The target was a bacterial protein containing a DUF4160 domain. Its binding site spanned several strands, the adjoining loops and part of a helix, and mixed hydrophobic with charged side chains.

Target sequence: MPVLARFYGMVVKMYLQGKEHGMAHIHVIYGECAGVIDVKTGQMLEGDLPAKALTMVREWTAANRDALLEMWETQSFRQLLPLE

Starting antibody Fv: VH: EVQLVQSGAEVKKPGESLKISCKGSGYTFTDYSIGWVRQMPGKGLEWMGIIFLINSETRYSPSFQGQVTISADKSITTAYLQWSSLKASDTAMYYCARGAYDGDDYLGHWGQGTLVTVSS VL: DIVMTQTPLSSPVTLGQPASISCRSSQSLSLLGGPPLFYWLQQRPGQPPRLLIYEASSRASGVPDRFSGSGAGTDFTLKISRVEAEDVGVYYCMQSRQRPYTFGGGTKVEIK

Co-folded model of the target and the binder:
């Protein structure tokens, strides 16, 4: 399952990449909006998220950075706790 | 079981107001959004807009911005679509759908539809 | 707006024979490293739409394996390997890559 967490109307996903290329990233779906977030920096690489959603995602990403990087490196995914 | 149950068919005159409903059950209502889709008689599907139920934010297609209001009452897990002044061109079937992307179930749950007929 | 162009408009088929429906988008429907934000919906006569395929090729829960989706970039195909009477209806493609979300014009599948 690529879904890592759900909170505040957002769905956070990480996709199987096949081979390791470039930076670790997650996909965030907020209703009909979608964005791609750099795990290390919290910056949006692509897409369009409202400012409030992006702020929450950055907080969640920072809180879970080590787990996200581990899952990226191993390509073995698990669910994480939602943002408080 | 996830269900979206819509209010019954409506027959209205031009200029009247209307509020139709979509009640969600079988899931955590605030974890998802609800979208509204119009289908005019004999025509295809048109996306109207969406409400994000955690904070009640709405987004509208430009074609429907200012024409309808999408809202919700979280205490009864119900979303609404409303018009302040109906036109004959509002005659259509209206569907609600759960709009949040959720792995393998995005747009997998639709209401049964509410037929709205506006005629003089 | 992303324009979604479906062909054919009507697909009469003999029971048990295959059907193929195409949808072309005016631009790519994928974000970085992700699948296309592209869907196939089925609408049987008198019924609400039903999700068949999401992410271009993934079957929704409860959808028979005679339905398959394929495609990437801007060209997408829905195939029904053996059409059954219950498959009669109108099929729509849809994108959620950017607002406003848009549907194709529909393809009517009917038994001849």
């Amino acid at each position: 399952m690529p879904v890592l967490a759900r909170f505040y109307g957002m769905v956070v996903k990480m996709y199987l990449q096949g081979k390791e290329h470039g930076m670790a990233h997650i996909h965030v779906i907020y209703g009909e909006c979608a964005g791609v977030i750099d795990v290390k920096t919290g910056q949006m690489l692509e897409g369009d998220l409202p400012a409030k959603a992006l702020t929450m995602v950055r907080e969640w990403t920072a809180a879970n950075r080590d787990a996200l990087l581990e899952m990226w490196e191993t390509q073995s995914f698990r669910q994480l706790l939602p943002l408080e | 079981e996830v269900q979206l149950v819509q209010s019954g068919a409506e027959v209205k005159k031009p200029g009247e107001s209307l509020k139709i409903s979509c009640k969600g059950s079988g899931y955590t209502f605030t974890d998802y959004s609800i979208g509204w889709v119009r289908q005019m008689p004999g025509k295809g599907l048109e996306w109207m807009g969406i409400i994000f139920l955690i904070n009640s934010e709405t987004r509208y297609s430009p074609s429907f911005q200012g024409q309808v209001t999408i809202s919700a009452d979280k205490s009864i897990t119900t979303a609404y679509l409303q018009w302040s002044s109906l036109k004959a061109s509002d005659t259509a079937m209206y569907y609600c759908a759960r709009g949040a992307y959720d792995g393998d179930d995005y747009l997998g749950h639709w209401g049964q539809g509410t037929l709205v007929t506006v005629s003089s | 707006d992303i324009v979604m162009t479906q062909t054919p408009l009507s697909s009469p088929v003999t029971l048990g024979q295959p059907a193929s429906i195409s949808c072309r988008s005016s631009q790519s429907l994928s974000l970085l490293g992700g699948p296309p934000l592209f869907y196939w919906l089925q609408q049987r006569p008198g019924q609400p739409p039903r999700l068949l395929i999401y992410e271009a090729s993934s079957r929704a829960s409860g959808v028979p394996d005679r339905f398959s989706g394929s495609g990437a970039g801007t060209d997408f195909t829905l195939k029904i390997s053996r059409v059954e009477a219950e498959d009669v209806g109108v099929y729509y493609c849809m994108q959620s890559r950017q607002r406003p979300y848009t549907f194709g014009g529909g393809t009517k599948v009917e038994i001849k």

Binder residues are prefixed HC (heavy chain) or LC (light chain) and numbered sequentially along each chain; unprefixed residues belong to the target. All structures and binding outcomes were computed, and none was measured. Each mutant was compared with the parent sequence, the best design up to that point.

## Mutant 1: HC E57L/D102Y

The binder was altered by HC E57L/D102Y, and its predicted grip loosened greatly. HC D102 had formed a salt bridge with target R6, while HC E57 only grazed K52. The mutant could not be placed reliably on the target. Removing acidic groups near these basic residues was a plausible cause, but the two mutations were not separated.

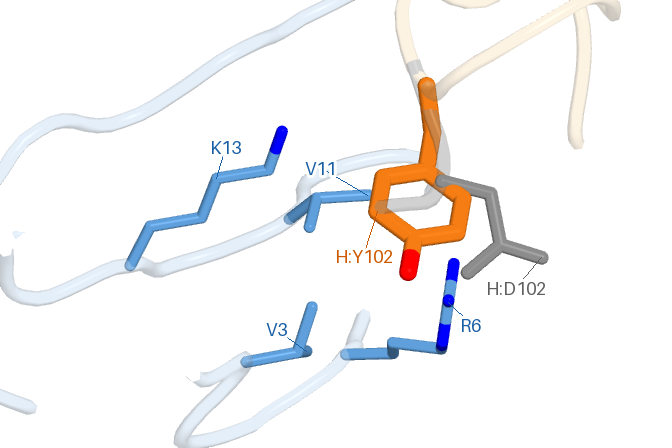
HC D102Y is shown near target V3, R6, V11 and K13, with the old side chain gray, the new one orange and target residues blue. In every panel, a dashed line is a polar contact in that particular model; the text goes by what most predictions agree on, which may be fewer bonds.

## Mutant 2: LC S30T

Following LC S30T, the modelled complex stayed about as strong as before. The serine had brushed target E46, and the threonine made no persistent contact. Elsewhere, HC D31 gained packing against Y8. A conservative exchange at this peripheral position appeared to matter little, and it was not kept.

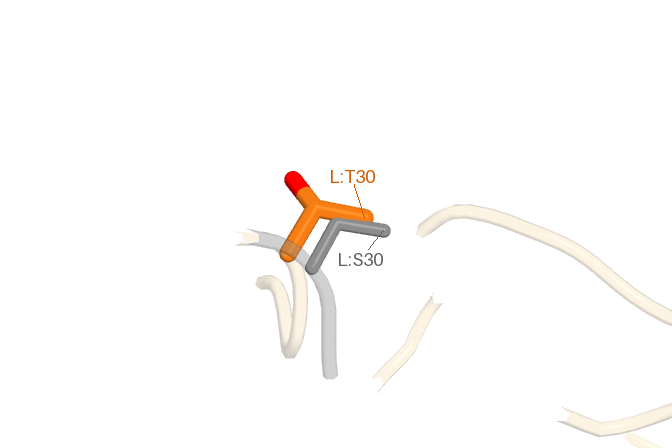
LC S30T is shown, with no target residue near enough to draw.

## Mutant 3: HC E57Q/LC P35I

The HC E57Q/LC P35I mutant was assessed next, and its predicted binding was on par with the parent sequence. The glutamine gained a hydrogen bond to the target A51 backbone, and the isoleucine lay against Y15 as the proline had. The salt bridge from HC D102 to R6 disappeared, so gain and loss may have offset each other. Neither mutation was retained.

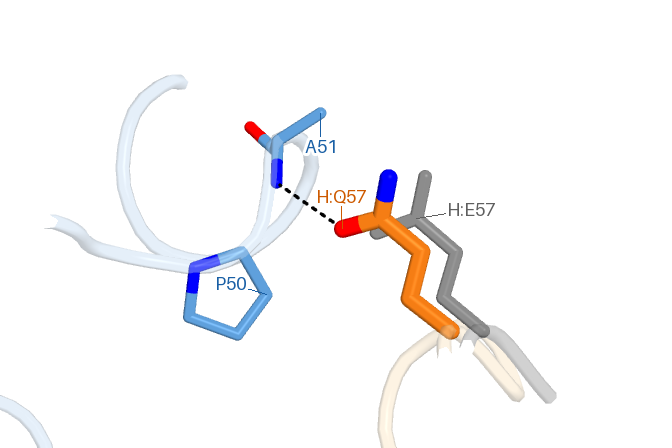
HC E57Q is shown near target P50 and A51, with the old binder laid onto the new pose.

## Mutant 4: LC Y101H

The model suggested that LC Y101H left affinity higher than before. The tyrosine, in the third LC binding loop, had rested against target E32. Histidine kept that contact and added a hydrogen bond to the E32 backbone, perhaps because its smaller ring positioned a polar group better. HC R59 also gained packing with P50, and HC Y101 with R6 and G9. This mutant became the parent sequence.

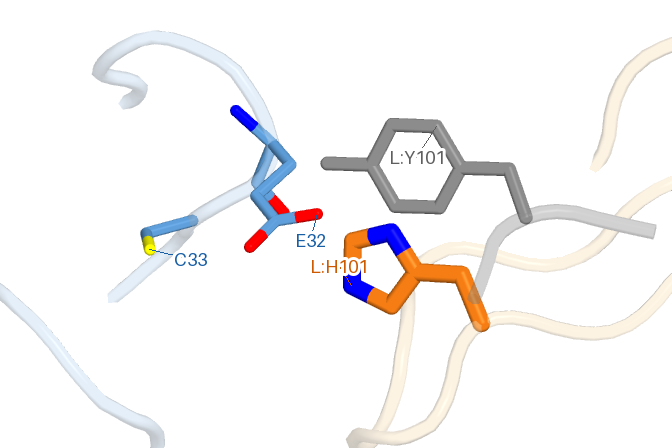
LC Y101H is shown beside target E32 and C33.

## Mutant 5: LC L32H

Carrying LC L32H, the binder was predicted to bind worse than the parent sequence. The leucine had nestled against target H25 and V36, with its backbone hydrogen-bonded to H25, H27 and E46. Histidine lost the V36 contact and the bond to H25. Hydrogen bonds from LC G33 to Q17 and LC E55 to Y15 also vanished, suggesting that the rigid ring fitted poorly and disturbed the first LC loop.

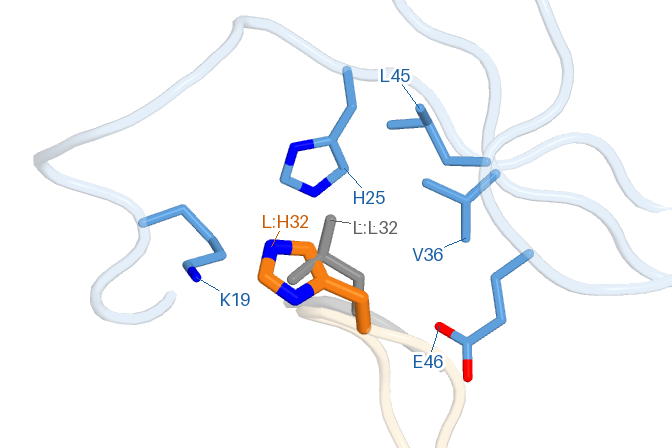
LC L32H is shown among target K19, H25, V36, L45 and E46.

## Mutant 6: HC N55D

With HC N55D introduced, computed affinity held steady. This residue in the second HC loop leaned on target K52 before and after, and the added negative charge produced no salt bridge. HC I54 gained packing with Y30, while HC R59 lost it with P50. The parent sequence was unchanged.

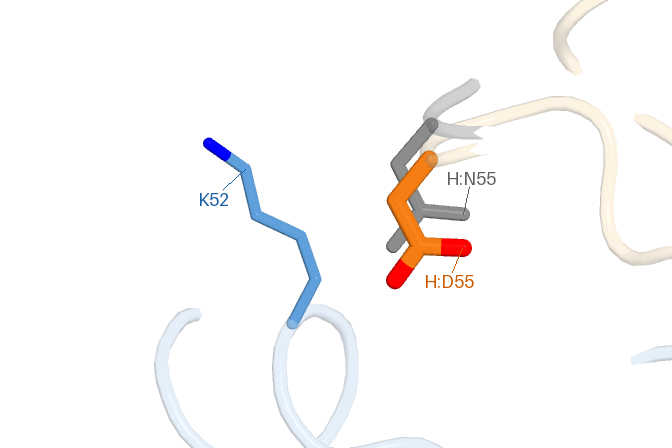
HC N55D is shown beside target K52.

## Mutant 7: HC D102G

The binder was altered by HC D102G, which sharply loosened its predicted hold. The aspartate had lain against target R6 and paired with its charge, whereas glycine yielded no dependable binding arrangement. Because mutant 3 lost that salt bridge without a net penalty, lost packing or added flexibility in the third HC loop may also have contributed.

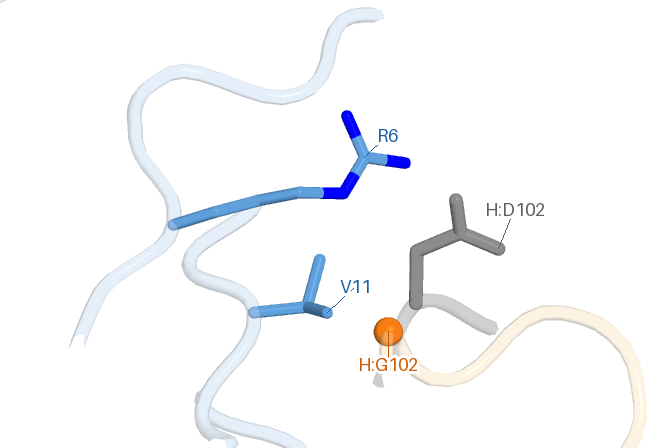
HC D102G is shown near target R6 and V11.

## Mutant 8: HC N55D/A100G

After HC N55D/A100G, the modelled complex remained about as stable as before. HC D55 still touched target K52 and now hydrogen-bonded to the backbone of A51 and K52. HC A100 had skimmed G9, I29 and G31, and glycine skimmed only G31. HC E57 gained a bond to A51, and HC I54 traded Y8 for Y30, but contacts from HC R59 to P50 and LC G33 to Q17 were lost. These shifts apparently balanced, and the mutant was set aside.

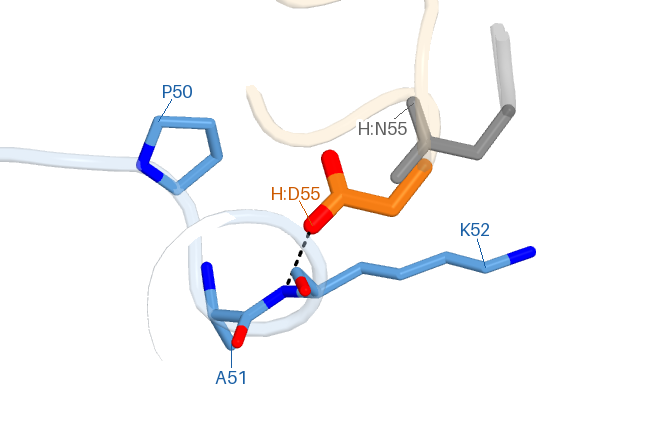
HC N55D is shown with target P50, A51 and K52.

## Mutant 9: HC N55D/L107H

For the HC N55D/L107H mutant, predicted binding was far stronger than that of the parent sequence. HC D55 again added bonds to the target A51 and K52 backbone. In the first HC loop, HC D31 settled against Y8 and G9, and the HC Y32 backbone bonded to Y30. Packing was lost between HC W47 and E32, HC I54 and Y8, and HC R59 and P50.

Since HC N55D alone had been neutral, the gain appeared to require HC L107H, by itself or in combination. Neither leucine nor histidine steadily touched the target there, so direct contacts did not explain its role. Both mutations were carried forward.

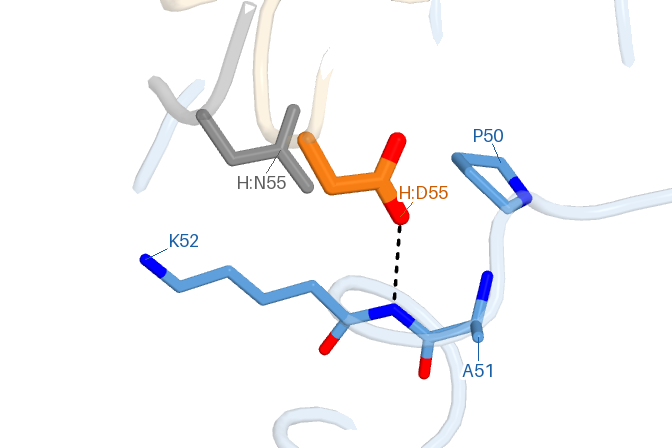
HC N55D is shown next to target P50, A51 and K52.

## Mutant 10: HC I54T/LC G34D

The model suggested that HC I54T/LC G34D left affinity far lower than before. HC I54 had fitted against target Y30, P50, K52 and M56, while LC G34 had lightly touched Y15 and H27. No reliable complex emerged. A polar threonine in a largely hydrophobic patch, or a charged side chain replacing a loop glycine, could have been responsible.

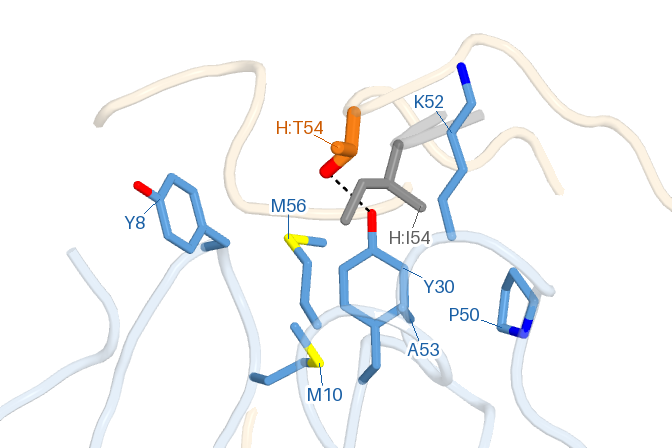
HC I54T is shown among target residues including Y30, P50, K52 and M56.

## Mutant 11: HC Y106N

Carrying HC Y106N, the binder was expected to bind worse than the parent sequence. The tyrosine had covered target G31 and E32, but the smaller asparagine reached only E32. HC D31 lost its packing with Y8, and HC G103 its backbone bond to R6. The aromatic ring may have both supplied contact surface and braced the third HC loop.

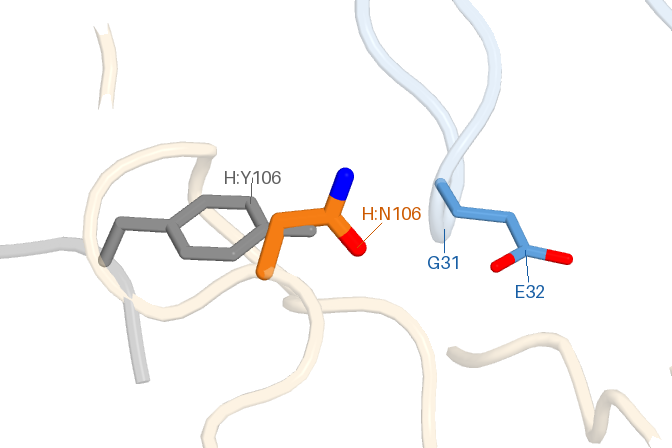
HC Y106N is shown near target G31 and E32, with the old binder laid onto the new pose.

## Mutant 12: HC A100G

With HC A100G introduced, predicted affinity rose. Contact stayed marginal, with target G31 before and with G31 and E32 afterwards. HC D31 gained a hydrogen bond to the G9 backbone but left Y8, and HC I54 left M56. Removing the methyl group may have let the loops settle differently. The absence of a gain in mutant 8 suggested that the benefit depended on HC H107. This mutant became the parent sequence.

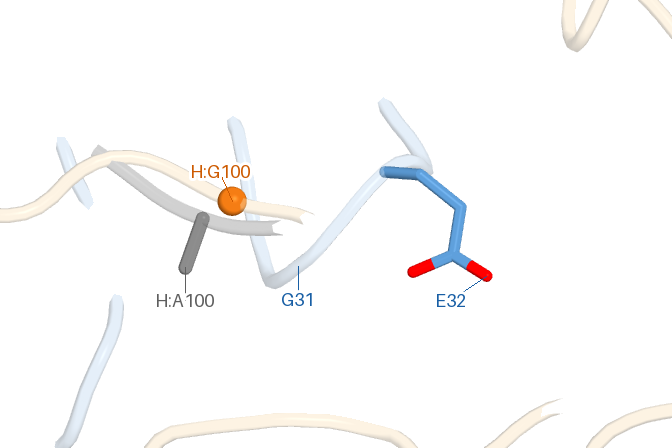
HC A100G is shown beside target G31 and E32.

## Mutant 13: HC I54G/LC L37Q

The binder was altered by HC I54G/LC L37Q, and its modelled grip became much looser. HC I54 had engaged target Y30, P50 and K52, whereas glycine merely grazed Y30. Hydrogen bonds from HC T30 and HC Y32 to Y30, and from HC D31 to G9, also disappeared. LC L37 had brushed A34, and glutamine brushed E32 and A34. The contacts pointed toward the HC mutation, although this pair could not establish that.

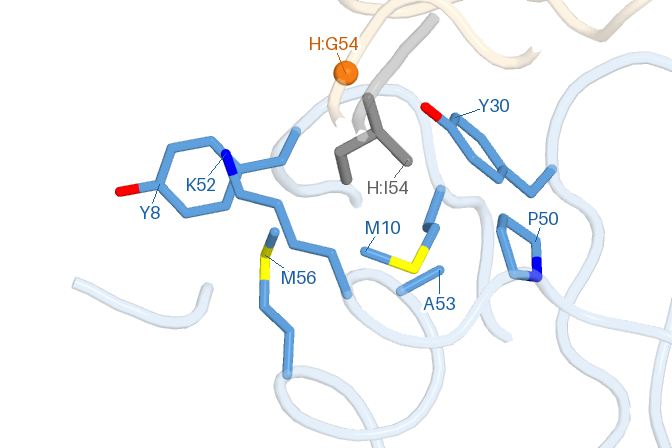
HC I54G is shown among target residues including Y8, Y30, P50 and K52.

## Mutant 14: HC I54G

Owing to HC I54G alone, the predicted complex weakened severely. Glycine preserved the backbone bond to target Y30 but lost the packing with Y30, P50 and K52. The same hydrogen bonds from the first HC loop were lost, and new contact between LC R99 and D48 did not compensate. The isoleucine side chain therefore appeared to be a hydrophobic anchor that also supported the neighbouring loop.

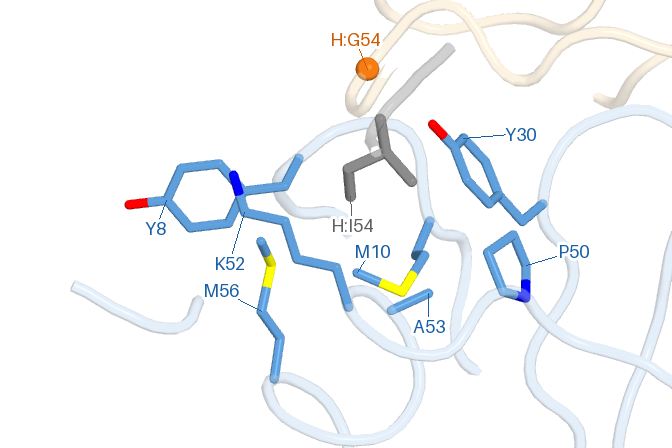
HC I54G is shown with target Y8, M10, Y30, P50, K52, A53 and M56.

## Mutant 15: LC L32S

The LC L32S mutant was assessed, and its predicted binding was comparable to that of the parent sequence. Serine gave up leucine's packing with target H25 and V36 but, unlike histidine, kept the backbone bonds to H25, H27 and E46 alike. Its hydroxyl bonded to E46, and LC S96 gained contact with E32, possibly repaying the loss. The mutation was not retained.

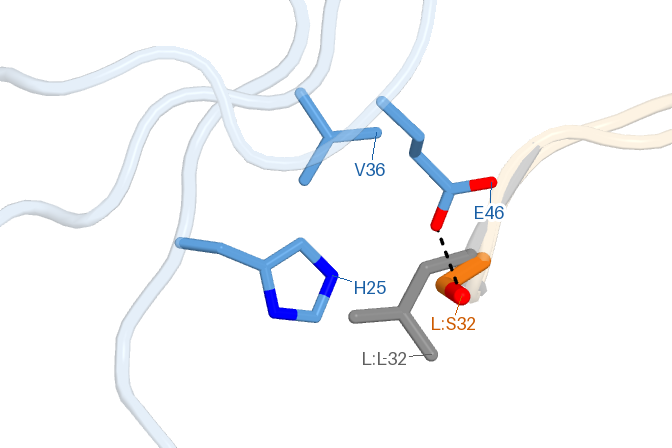
LC L32S is shown beside target H25, V36 and E46.

## What the target wanted from a binder

Mutant 12 was the best design overall. It combined HC N55D/A100G/L107H with LC Y101H and was predicted to bind far better than the starting antibody, through a confidently modelled interface.

Final sequence: VH: EVQLVQSGAEVKKPGESLKISCKGSGYTFTDYSIGWVRQMPGKGLEWMGIIFLIDSETRYSPSFQGQVTISADKSITTAYLQWSSLKASDTAMYYCARGGYDGDDYHGHWGQGTLVTVSS VL: DIVMTQTPLSSPVTLGQPASISCRSSQSLSLLGGPPLFYWLQQRPGQPPRLLIYEASSRASGVPDRFSGSGAGTDFTLKISRVEAEDVGVYYCMQSRQRPHTFGGGTKVEIK

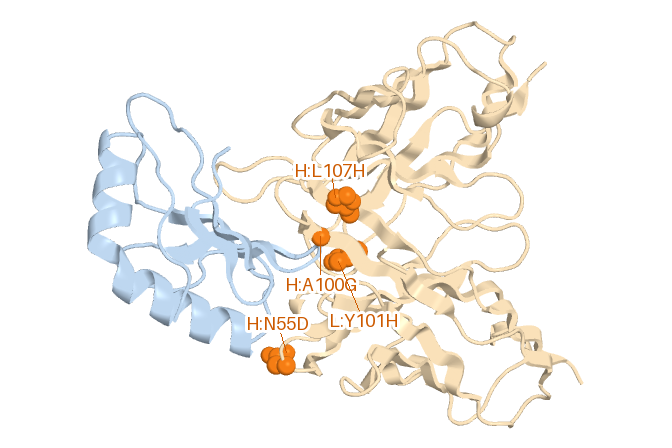
The whole final complex is shown with the target pale blue, the binder pale orange and side chains that differ from the start as orange spheres.

The predictions favored hydrophobic bulk at HC F52 and HC I54 against target Y30 and P50, flanked by hydrogen bonds from the first HC loop and HC D55. Around E32, they favored an aromatic ring at HC Y106 and a compact hydrogen-bonding ring at LC H101. LC L31 covered the strand from A34 to V36, while LC position 32 accepted leucine or serine, both of which preserved its backbone bonds. HC G100 and HC H107 appeared to help indirectly.

Charges were complementary, with HC R59 and LC R99 meeting target D48, and LC R97 meeting E46. An acidic third HC loop suited R6, although its final salt-bridge partner was HC D104 rather than HC D102. The predictions disfavored glycine at HC positions 54 and 102, asparagine at HC position 106 and histidine at LC position 32.